# Nanobody replacements against ferrous iron transport protein A

The target is ferrous iron transport protein A from Clostridia.

Target sequence: MPISMATVGTAYTIKKISGNTEVRSHLKSMGFNEGTEVKLITQLDGDVIIHVKESRVAINKDQARHILV

Starting nanobody, numbered sequentially along the chain: QVQLVESGGGLVQVGGSLRLSCVVSGSIFSSSTVGWYRQAPGKRREMVADILSNGNTNYAGSVKGRFTISRDNAKKTSYLQMNNVKPEDTGVYYCRLVGDTFYWGQGTQVTVSS

This is the structural model for those sequences.
């Protein structure tokens, strides 16, 4: 399921990063990789705040749909 | 408690330089993305630049090559170095911290004059 549909505050492991090469490269530069633990912190209209690799990052919903847990 | 205070704004001539600072109170700074946004009168607030805790940066196309964002985790401070400024850079500059929600500063005015 996309990380945007995950339970807030629960840790998940990334199963797949989808999308084209540009999208995948951008998400990987932010720390999102297969096998990486992530936690959905909050959803704010169109954006999500995610904890990944000791960092809090914000991505829009178009990017978030590519992070599958 | 998370508080953000911007400083360093003011009047700058076209082609000049200005350095903005955002000091953050709170232990979450070093693990948080910091962003700079700006708003001109009558326009929407727009992203200028951000810097992730791993040091990766992103810039709006209109400022790429002219502005540089940085961070100093020991001082809990982000900097925006503005070089070769243009009239279009005039506006209120806000810093934003990505925590459990978005935290915003009160803004600092930058005015570019010819």
């Amino acid at each position: 399921m996309p990380i945007s549909m995950a339970t807030v505050g629960t840790a998940y492991t990334i199963k797949k990063i989808s999308g084209n090469t540009e999208v995948r490269s951008h998400l990987k530069s932010m720390g999102f990789n297969e096998g990486t633990e992530v936690k959905l912190i909050t959803q704010l209209d169109g954006d999500v705040i995610i904890h990944v690799k000791e960092s809090r990052v914000a991505i829009n919903k178009d990017q978030a749909r590519h992070i599958l847990v | 408690q998370v508080q953000l205070v911007e400083s360093g704004g003011g009047l700058v001539q076209v082609g000049g330089s200005l350095r903005l600072s955002c000091v953050v109170s709170g232990s979450i700074f070093s693990s948080s993305t910091v962003g700079w946004y700006r708003q001109a009168p009558g326009k929407r607030r727009e992203m200028v630049a951000d810097i992730l805790s791993n040091g990766n940066t992103n810039y709006a196309g209109s400022v790429k090559g002219r502005f540089t964002i940085s961070r100093d985790n020991a001082k809990k401070t982000s900097y925006l170095q503005m070089n070769n400024v243009k009239p279009e850079d005039t506006g209120v500059y806000y810093c934003r911290l990505v925590g459990d929600t978005f935290y915003w500063g009160q803004g600092t005015q930058v005015t570019v004059s010819s």

All structures and changes in binding described here come from computer prediction, with nothing measured at the bench.

## The binder's loops along the target strands

The first mutant combines S31I in CDR1 with G99Y in CDR3, and it ranks far lower than the starting design, which serves as the template. In the template, binder S31 pairs its backbone with that of target R56 and also hydrogen-bonds to it through the side chain, while binder G99 only grazes target I41, I49 and R56. The mutant yields no reliable complex. Both replacements add bulk near the same arginine, and their effects cannot be separated here.

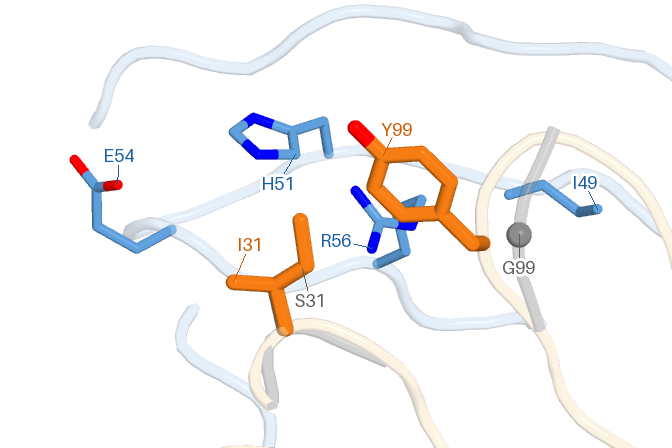
S31I and G99Y are laid onto the template's pose near target I49, H51, E54 and R56, with old side chains in gray, new ones in orange and target residues in blue. In every panel, a dashed line is a polar contact in that particular model; the text counts only contacts that most of the models share.

S31L, on its own, is predicted to diminish binding sharply. Leucine removes the hydroxyl of binder S31 and puts a larger, purely hydrocarbon group where the two backbones meet at target R56. The model again cannot place the nanobody with confidence. A plausible reading is that this polar spot has little room for a bulky, greasy side chain.

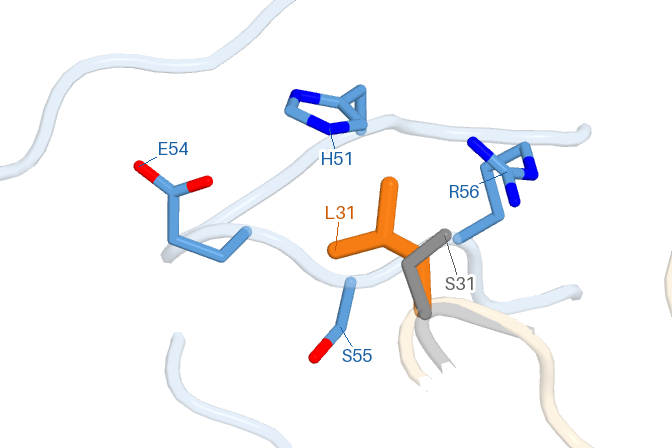
S31L is overlaid on the template's pose beside target H51, E54, S55 and R56.

The mutant carrying N58D in CDR2 and F102R in CDR3 scores far below the template. Binder N58 makes only glancing contact with target H26, whereas binder F102 rests against target L44, D47, I49 and A58. Arginine could in principle pair with D47, but it would also bring a charge onto a mostly nonpolar patch, and no dependable pose emerges. Loss of the aromatic ring is a reasonable suspect, though N58D may contribute.

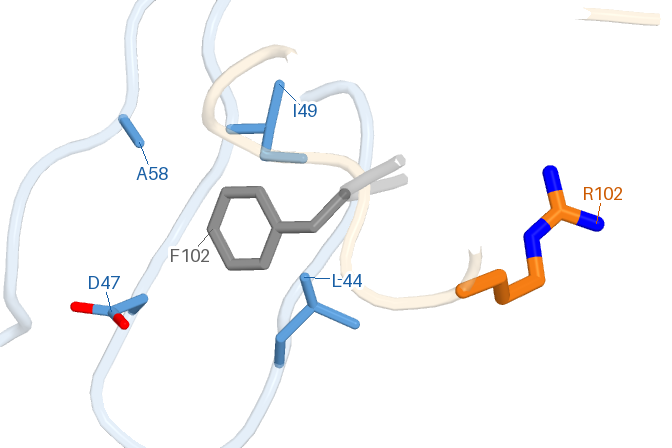
F102R is shown on the template's pose with target L44, D47, I49 and A58.

S32R, in CDR1, is computed to be strongly unfavorable. Binder S32 hydrogen-bonds to target R56 in the template, and with arginine there the placement of the nanobody becomes uncertain. The long side chain may crowd the backbone pairing on either side of it, and a positive charge is an unlikely partner for another arginine.

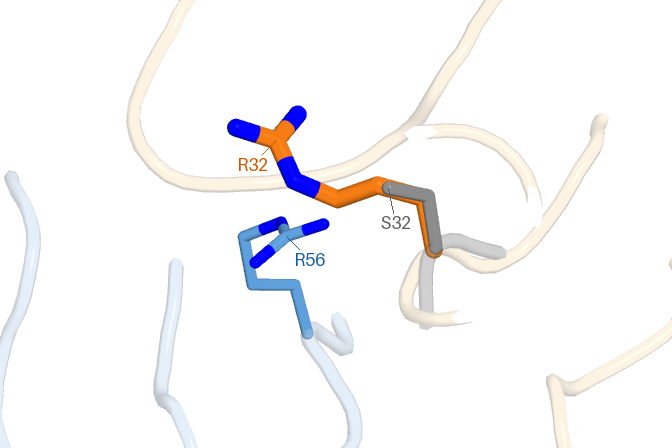
S32R is superimposed on the template's pose next to target R56.

D100Y, in CDR3, underperforms badly in silico. Binder D100 lies at the fringe of the interface, just brushing target I41, T42, I49 and R56, and the mutant has no trustworthy pose. Such light contacts do not explain so large a drop. The aspartate may help shape the loop, or its charge may suit the neighborhood of target R56.

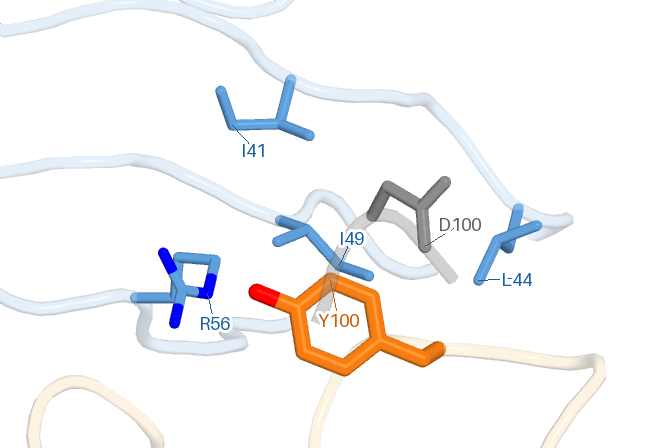
D100Y is laid onto the template's pose among target I41, L44, I49 and R56.

## CDR2 at the target helix

N56Y, in CDR2, is predicted to boost binding. Binder N56 offers a hydrogen bond to the backbone of target S29. The tyrosine instead lies against target H26, S29 and M30 and hydrogen-bonds to H26. Its ring appears to cover this face of the helix while still providing a polar partner for the histidine. Elsewhere, binder V98 loses its backbone hydrogen bond to target R56 and its packing against target V57, but the trade comes out ahead. This mutant becomes the template.

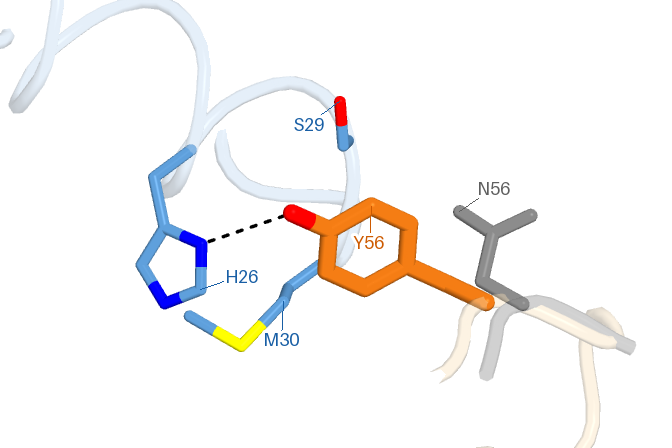
N56Y is shown against target H26, S29 and M30.

## CDR1 and CDR3 around target R56

S32R, now made on the template containing Y56, ranks far lower. Binder S32 is again giving up a hydrogen bond to target R56, and again the model finds no convincing complex. The added contact at the helix evidently cannot offset a large, charged residue in this part of CDR1.

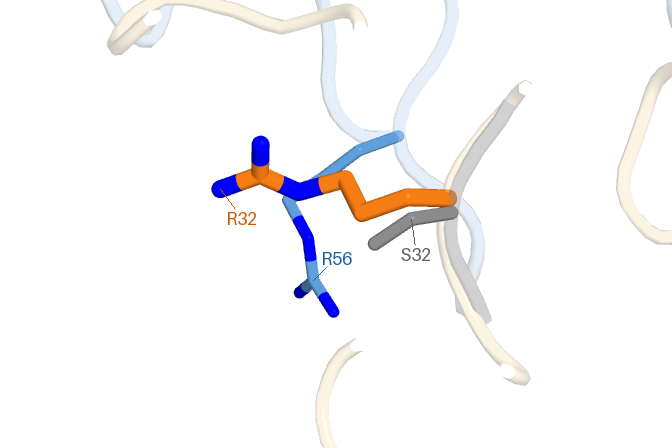
S32R is overlaid on the template's pose beside target R56.

T33S, in CDR1, scores below the template. Binder T33 pairs backbone to backbone with target R56 and makes a further hydrogen bond to that residue's backbone. Serine keeps both, so the contacts do not account for the decline. Threonine's extra methyl group may fill a little space or hold the hydroxyl in position, and its branched side chain generally favors an extended backbone.

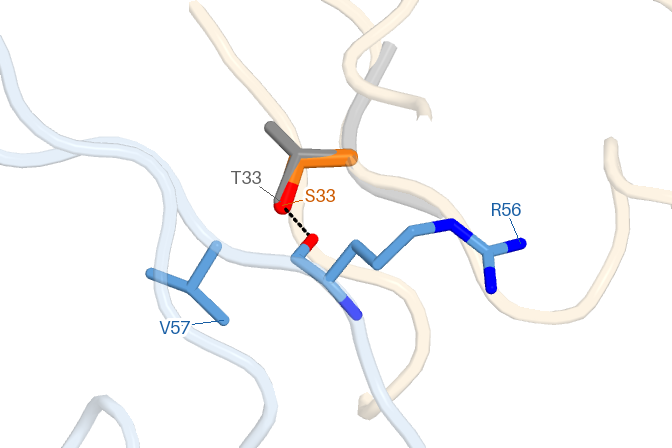
T33S is shown with target R56 and V57.

V98E, in CDR3, is predicted to diminish binding severely. Binder V98 nestles against target I49, R56 and A58, and the glutamate mutant cannot be docked with any certainty. Although an arginine is close by, this position seems to face the nonpolar part of the strands. A carboxylate there would probably shed its water without finding a well-placed partner.

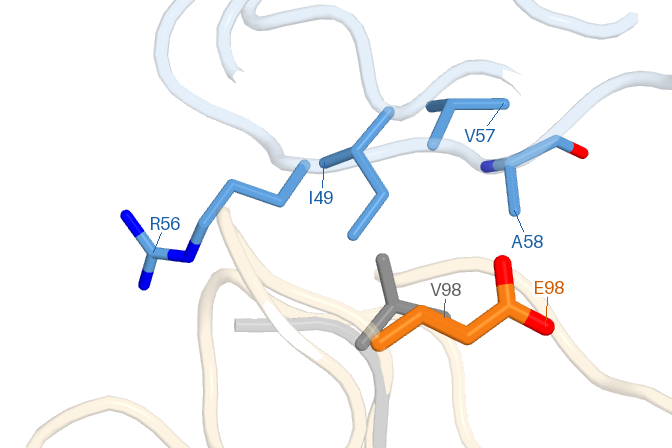
V98E is superimposed on the template's pose among target I49, R56, V57 and A58.

G99Y, this time alone, outperforms the template in silico. Where binder G99 only skims target I41, I49 and R56, the tyrosine packs against R56 and forms a backbone hydrogen bond to it. Aromatic rings often lie well against arginine's flat, charged end, which may be the benefit here. CDR1 gives up some of its hold on that arginine: binder I28 loses its packing and backbone hydrogen bond, and binder S31 loses its side-chain hydrogen bond.

The result points to S31I as the likelier problem in the first mutant, although that mutant also lacked Y56. G99Y joins N56Y in the template.

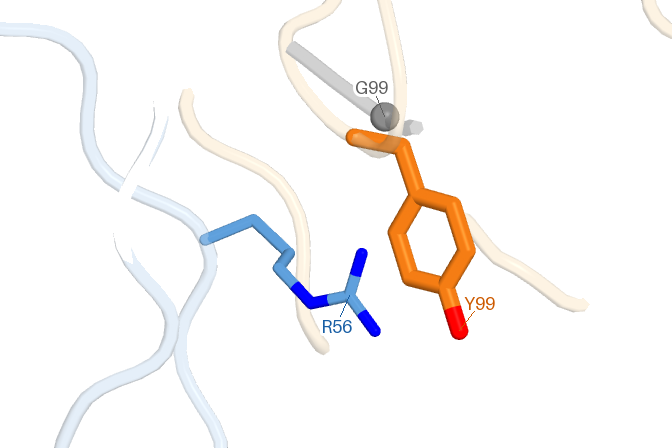
G99Y is shown alongside target R56.

## The polar edges of the site

The mutant with S32E in CDR1 and N54V in CDR2 is computed to be highly unfavorable. Binder S32 by now has only faint contact with target R56, and glutamate does no better despite its opposite charge. Binder N54 hydrogen-bonds to the backbone of target S29, which a valine side chain cannot do. The pose shifts, leaving the valine loosely near target K53, E54 and S55. Losing an anchor at the helix could explain the movement, but either replacement may be responsible.

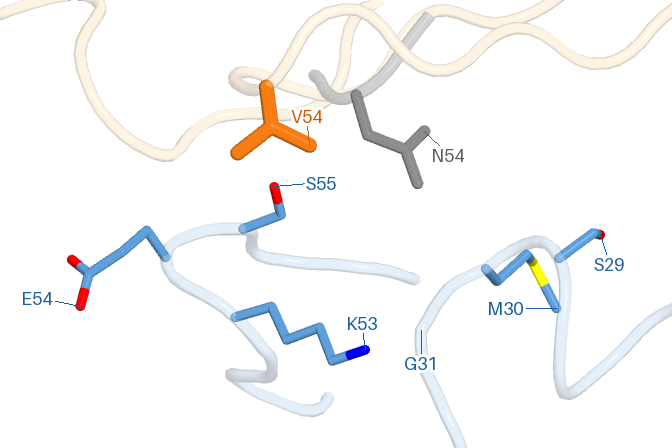
N54V is shown with target S29, M30, G31, K53, E54 and S55.

S32D together with T33S ranks far lower than the template. The originals are the serine that lightly touches target R56 and the threonine that bonds to its backbone, and without them no reliable pose is found. T33S alone kept its contacts and cost less on an earlier template, so the aspartate probably adds to the damage. No charged residue tried at binder position 32 has appeared in an improved mutant, though the acidic ones were never tested alone.

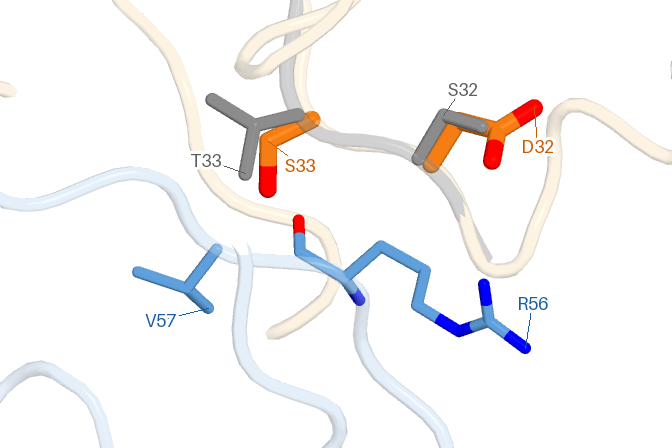
S32D and T33S are laid onto the template's pose near target R56 and V57.

Pairing Y56Q in CDR2 with D100L in CDR3 is predicted to diminish binding greatly. Glutamine removes the ring that covers target H26, S29 and M30. Leucine replaces binder D100, whose backbone in this template hydrogen-bonds to target T42. A backbone bond could survive a change of side chain, but only if the loop keeps its shape. The complex is too uncertain to interpret, and the blame cannot be divided.

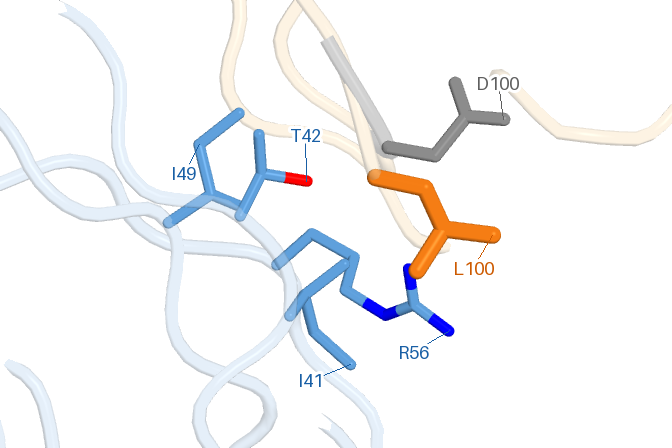
D100L is overlaid on the template's pose with target I41, T42, I49 and R56.

S53D, in CDR2, scores far below the template. Binder S53 hydrogen-bonds to target S55, and the aspartate keeps that bond while adding some packing against the same residue. However, binder N54 next door loses its bond to the backbone of target S29. The new negative charge may sit poorly near target E54 and disturb the loop, so a position can gain contact while the design as a whole suffers.

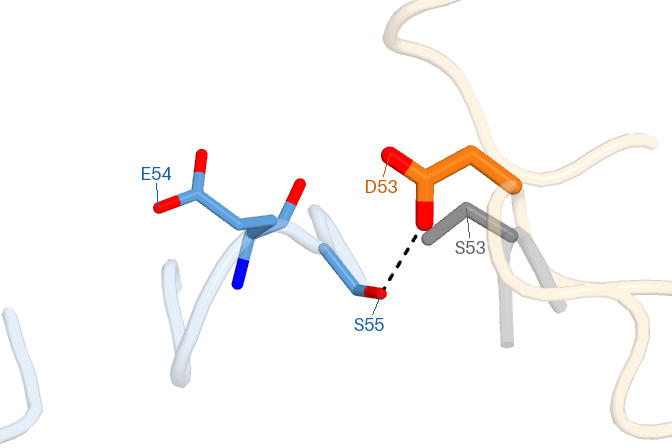
S53D is shown beside target E54 and S55.

S53L ranks about level with the template. Leucine trades the hydrogen bond to target S55 for packing against it, and binder V98 picks up contact with target R56. The serine's hydrogen bond therefore seems replaceable, and the trouble with aspartate looks more like charge than size. With no clear gain, the template keeps S53.

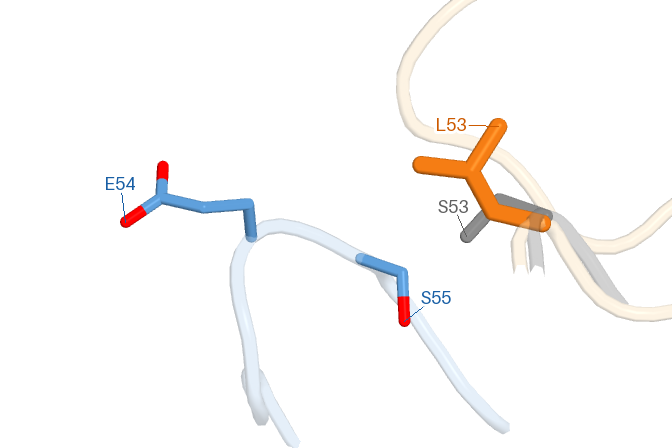
S53L is shown next to target E54 and S55.

## Aromatic positions and their neighbors

Y99A, in CDR3, underperforms by a wide margin in silico. The packing and backbone hydrogen bond between binder Y99 and target R56 both disappear, and alanine merely brushes target I41, I49 and R56, much as glycine did. Binder V98 gains contact with the arginine, which does not compensate. This suggests that the benefit at position 99 comes from the large side chain, and that simply replacing a flexible glycine is not enough.

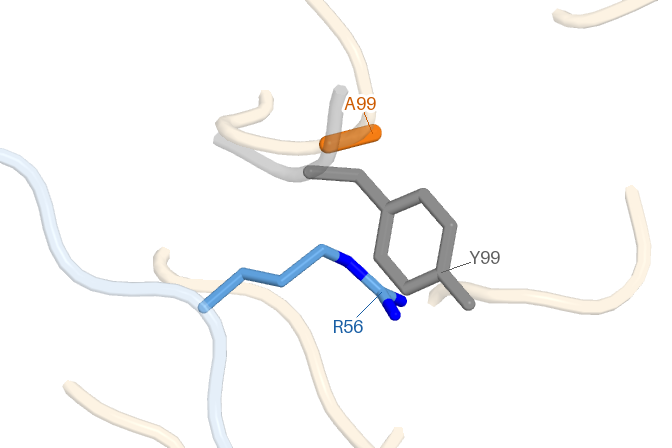
Y99A is shown near target R56.

Y56W, in CDR2, is computed to be very unfavorable. Tryptophan still lies against target S29 and M30, but it loses both the packing and the hydrogen bond that binder Y56 makes with target H26. Binder N54 also loses its bond to the backbone of target S29, while binder V98 regains contact with target V57. An aromatic ring alone is apparently insufficient, and the wider indole may push the loop out of position.

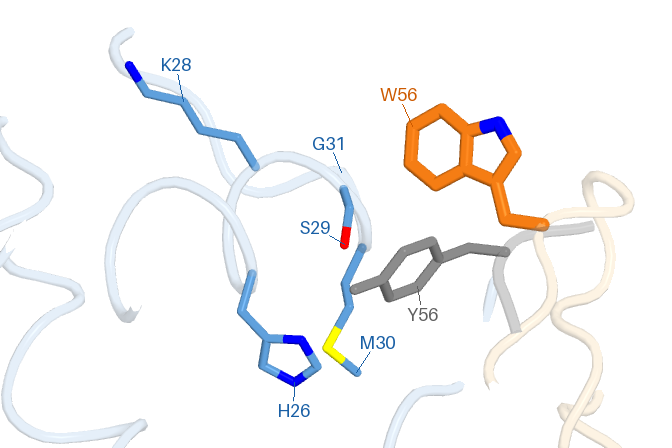
Y56W is shown with target H26, K28, S29, M30 and G31.

Y56G scores below the template. Glycine has no lasting contact with the target, so the tyrosine's interactions with target H26, S29 and M30 are gone, and the bond from binder N54 to target S29 goes too. The drop is smaller than with tryptophan, which suggests that an empty space here costs less than an ill-fitting ring. Tyrosine may also help to keep binder N54 seated.

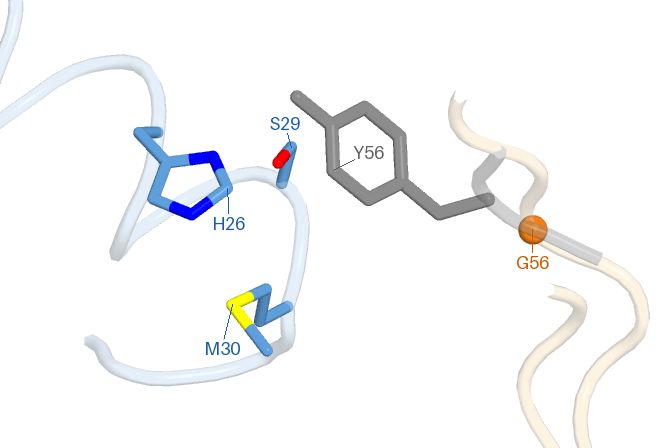
Y56G is shown facing target H26, S29 and M30.

The mutant combining S31T in CDR1 with F102Y in CDR3 ranks higher than the template. Threonine preserves the backbone pairing of binder S31 with target R56 and adds packing against target E54. It remains small and polar, unlike the leucine and isoleucine tried there. Tyrosine keeps the packing of binder F102 against target L44, I49 and A58, and turns the contact with target D47 into a hydrogen bond, presumably through its hydroxyl. Each replacement adds something plausible, but neither is tested alone, so the gain belongs to the pair. Both are carried forward.

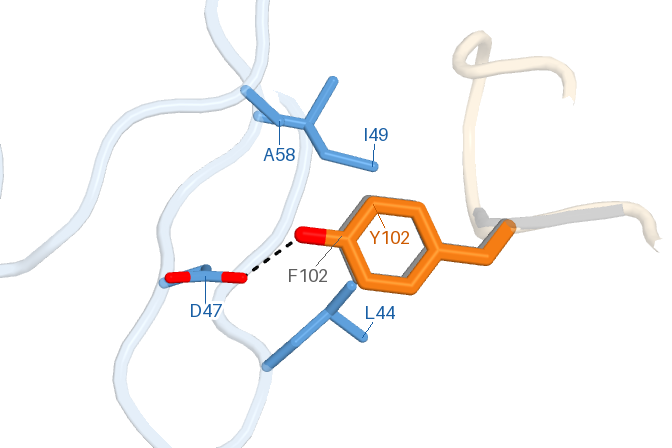
F102Y is shown against target L44, D47, I49 and A58.

## The whole interface

The best design carries S31T, N56Y, G99Y and F102Y. It ranks far higher than the starting nanobody, and its interface is predicted with confidence.

Final sequence: QVQLVESGGGLVQVGGSLRLSCVVSGSIFSTSTVGWYRQAPGKRREMVADILSNGYTNYAGSVKGRFTISRDNAKKTSYLQMNNVKPEDTGVYYCRLVYDTYYWGQGTQVTVSS

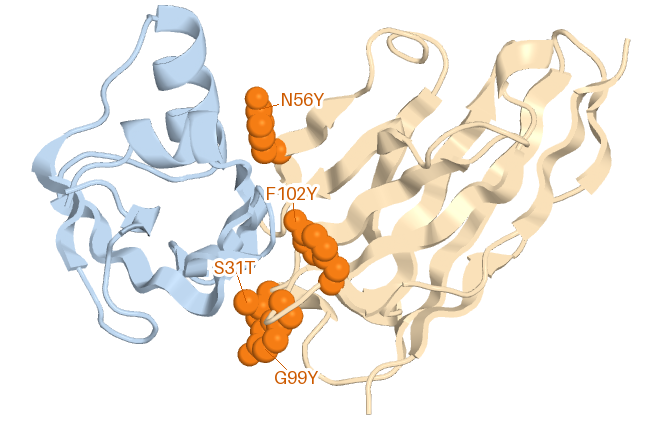
The final complex is shown with the target in pale blue, the binder in pale orange and the side chains that differ from the start as orange spheres.

Around target R56, the predictions favor backbone pairing through small, polar CDR1 residues, with an aromatic ring from CDR3 against the arginine. Binder T31 and T33 provide the pairing and Y99 provides the ring. Threonine is preferred to serine at binder position 33, and serine is the best residue tried at 32.

On the strand surface formed by target I49 and A58, with L44 alongside, they favor nonpolar packing from binder V98 and a ring at position 102. Tyrosine there can also hydrogen-bond to target D47.

At the helix, they favor tyrosine at binder position 56, which covers target H26, S29 and M30 and bonds to the histidine. The best design also keeps binder N54 bonded to the backbone of target S29, and the never-varied binder L52 against target M30 and V57. Binder position 53, opposite target S55, accepts either serine or leucine.

The predictions disfavor leucine at binder position 31, arginine at 32, aspartate at 53, tryptophan or glycine at 56, glutamate at 98, a tiny side chain at 99 and tyrosine in place of D100. Isoleucine at 31, acids at 32, valine at 54 and arginine at 102 are suspect only from paired replacements. Every mutant that introduces a charge ranks far lower, even near an oppositely charged target residue, so the modelled preference is for neutral additions that fit closely and leave the backbone pairing intact.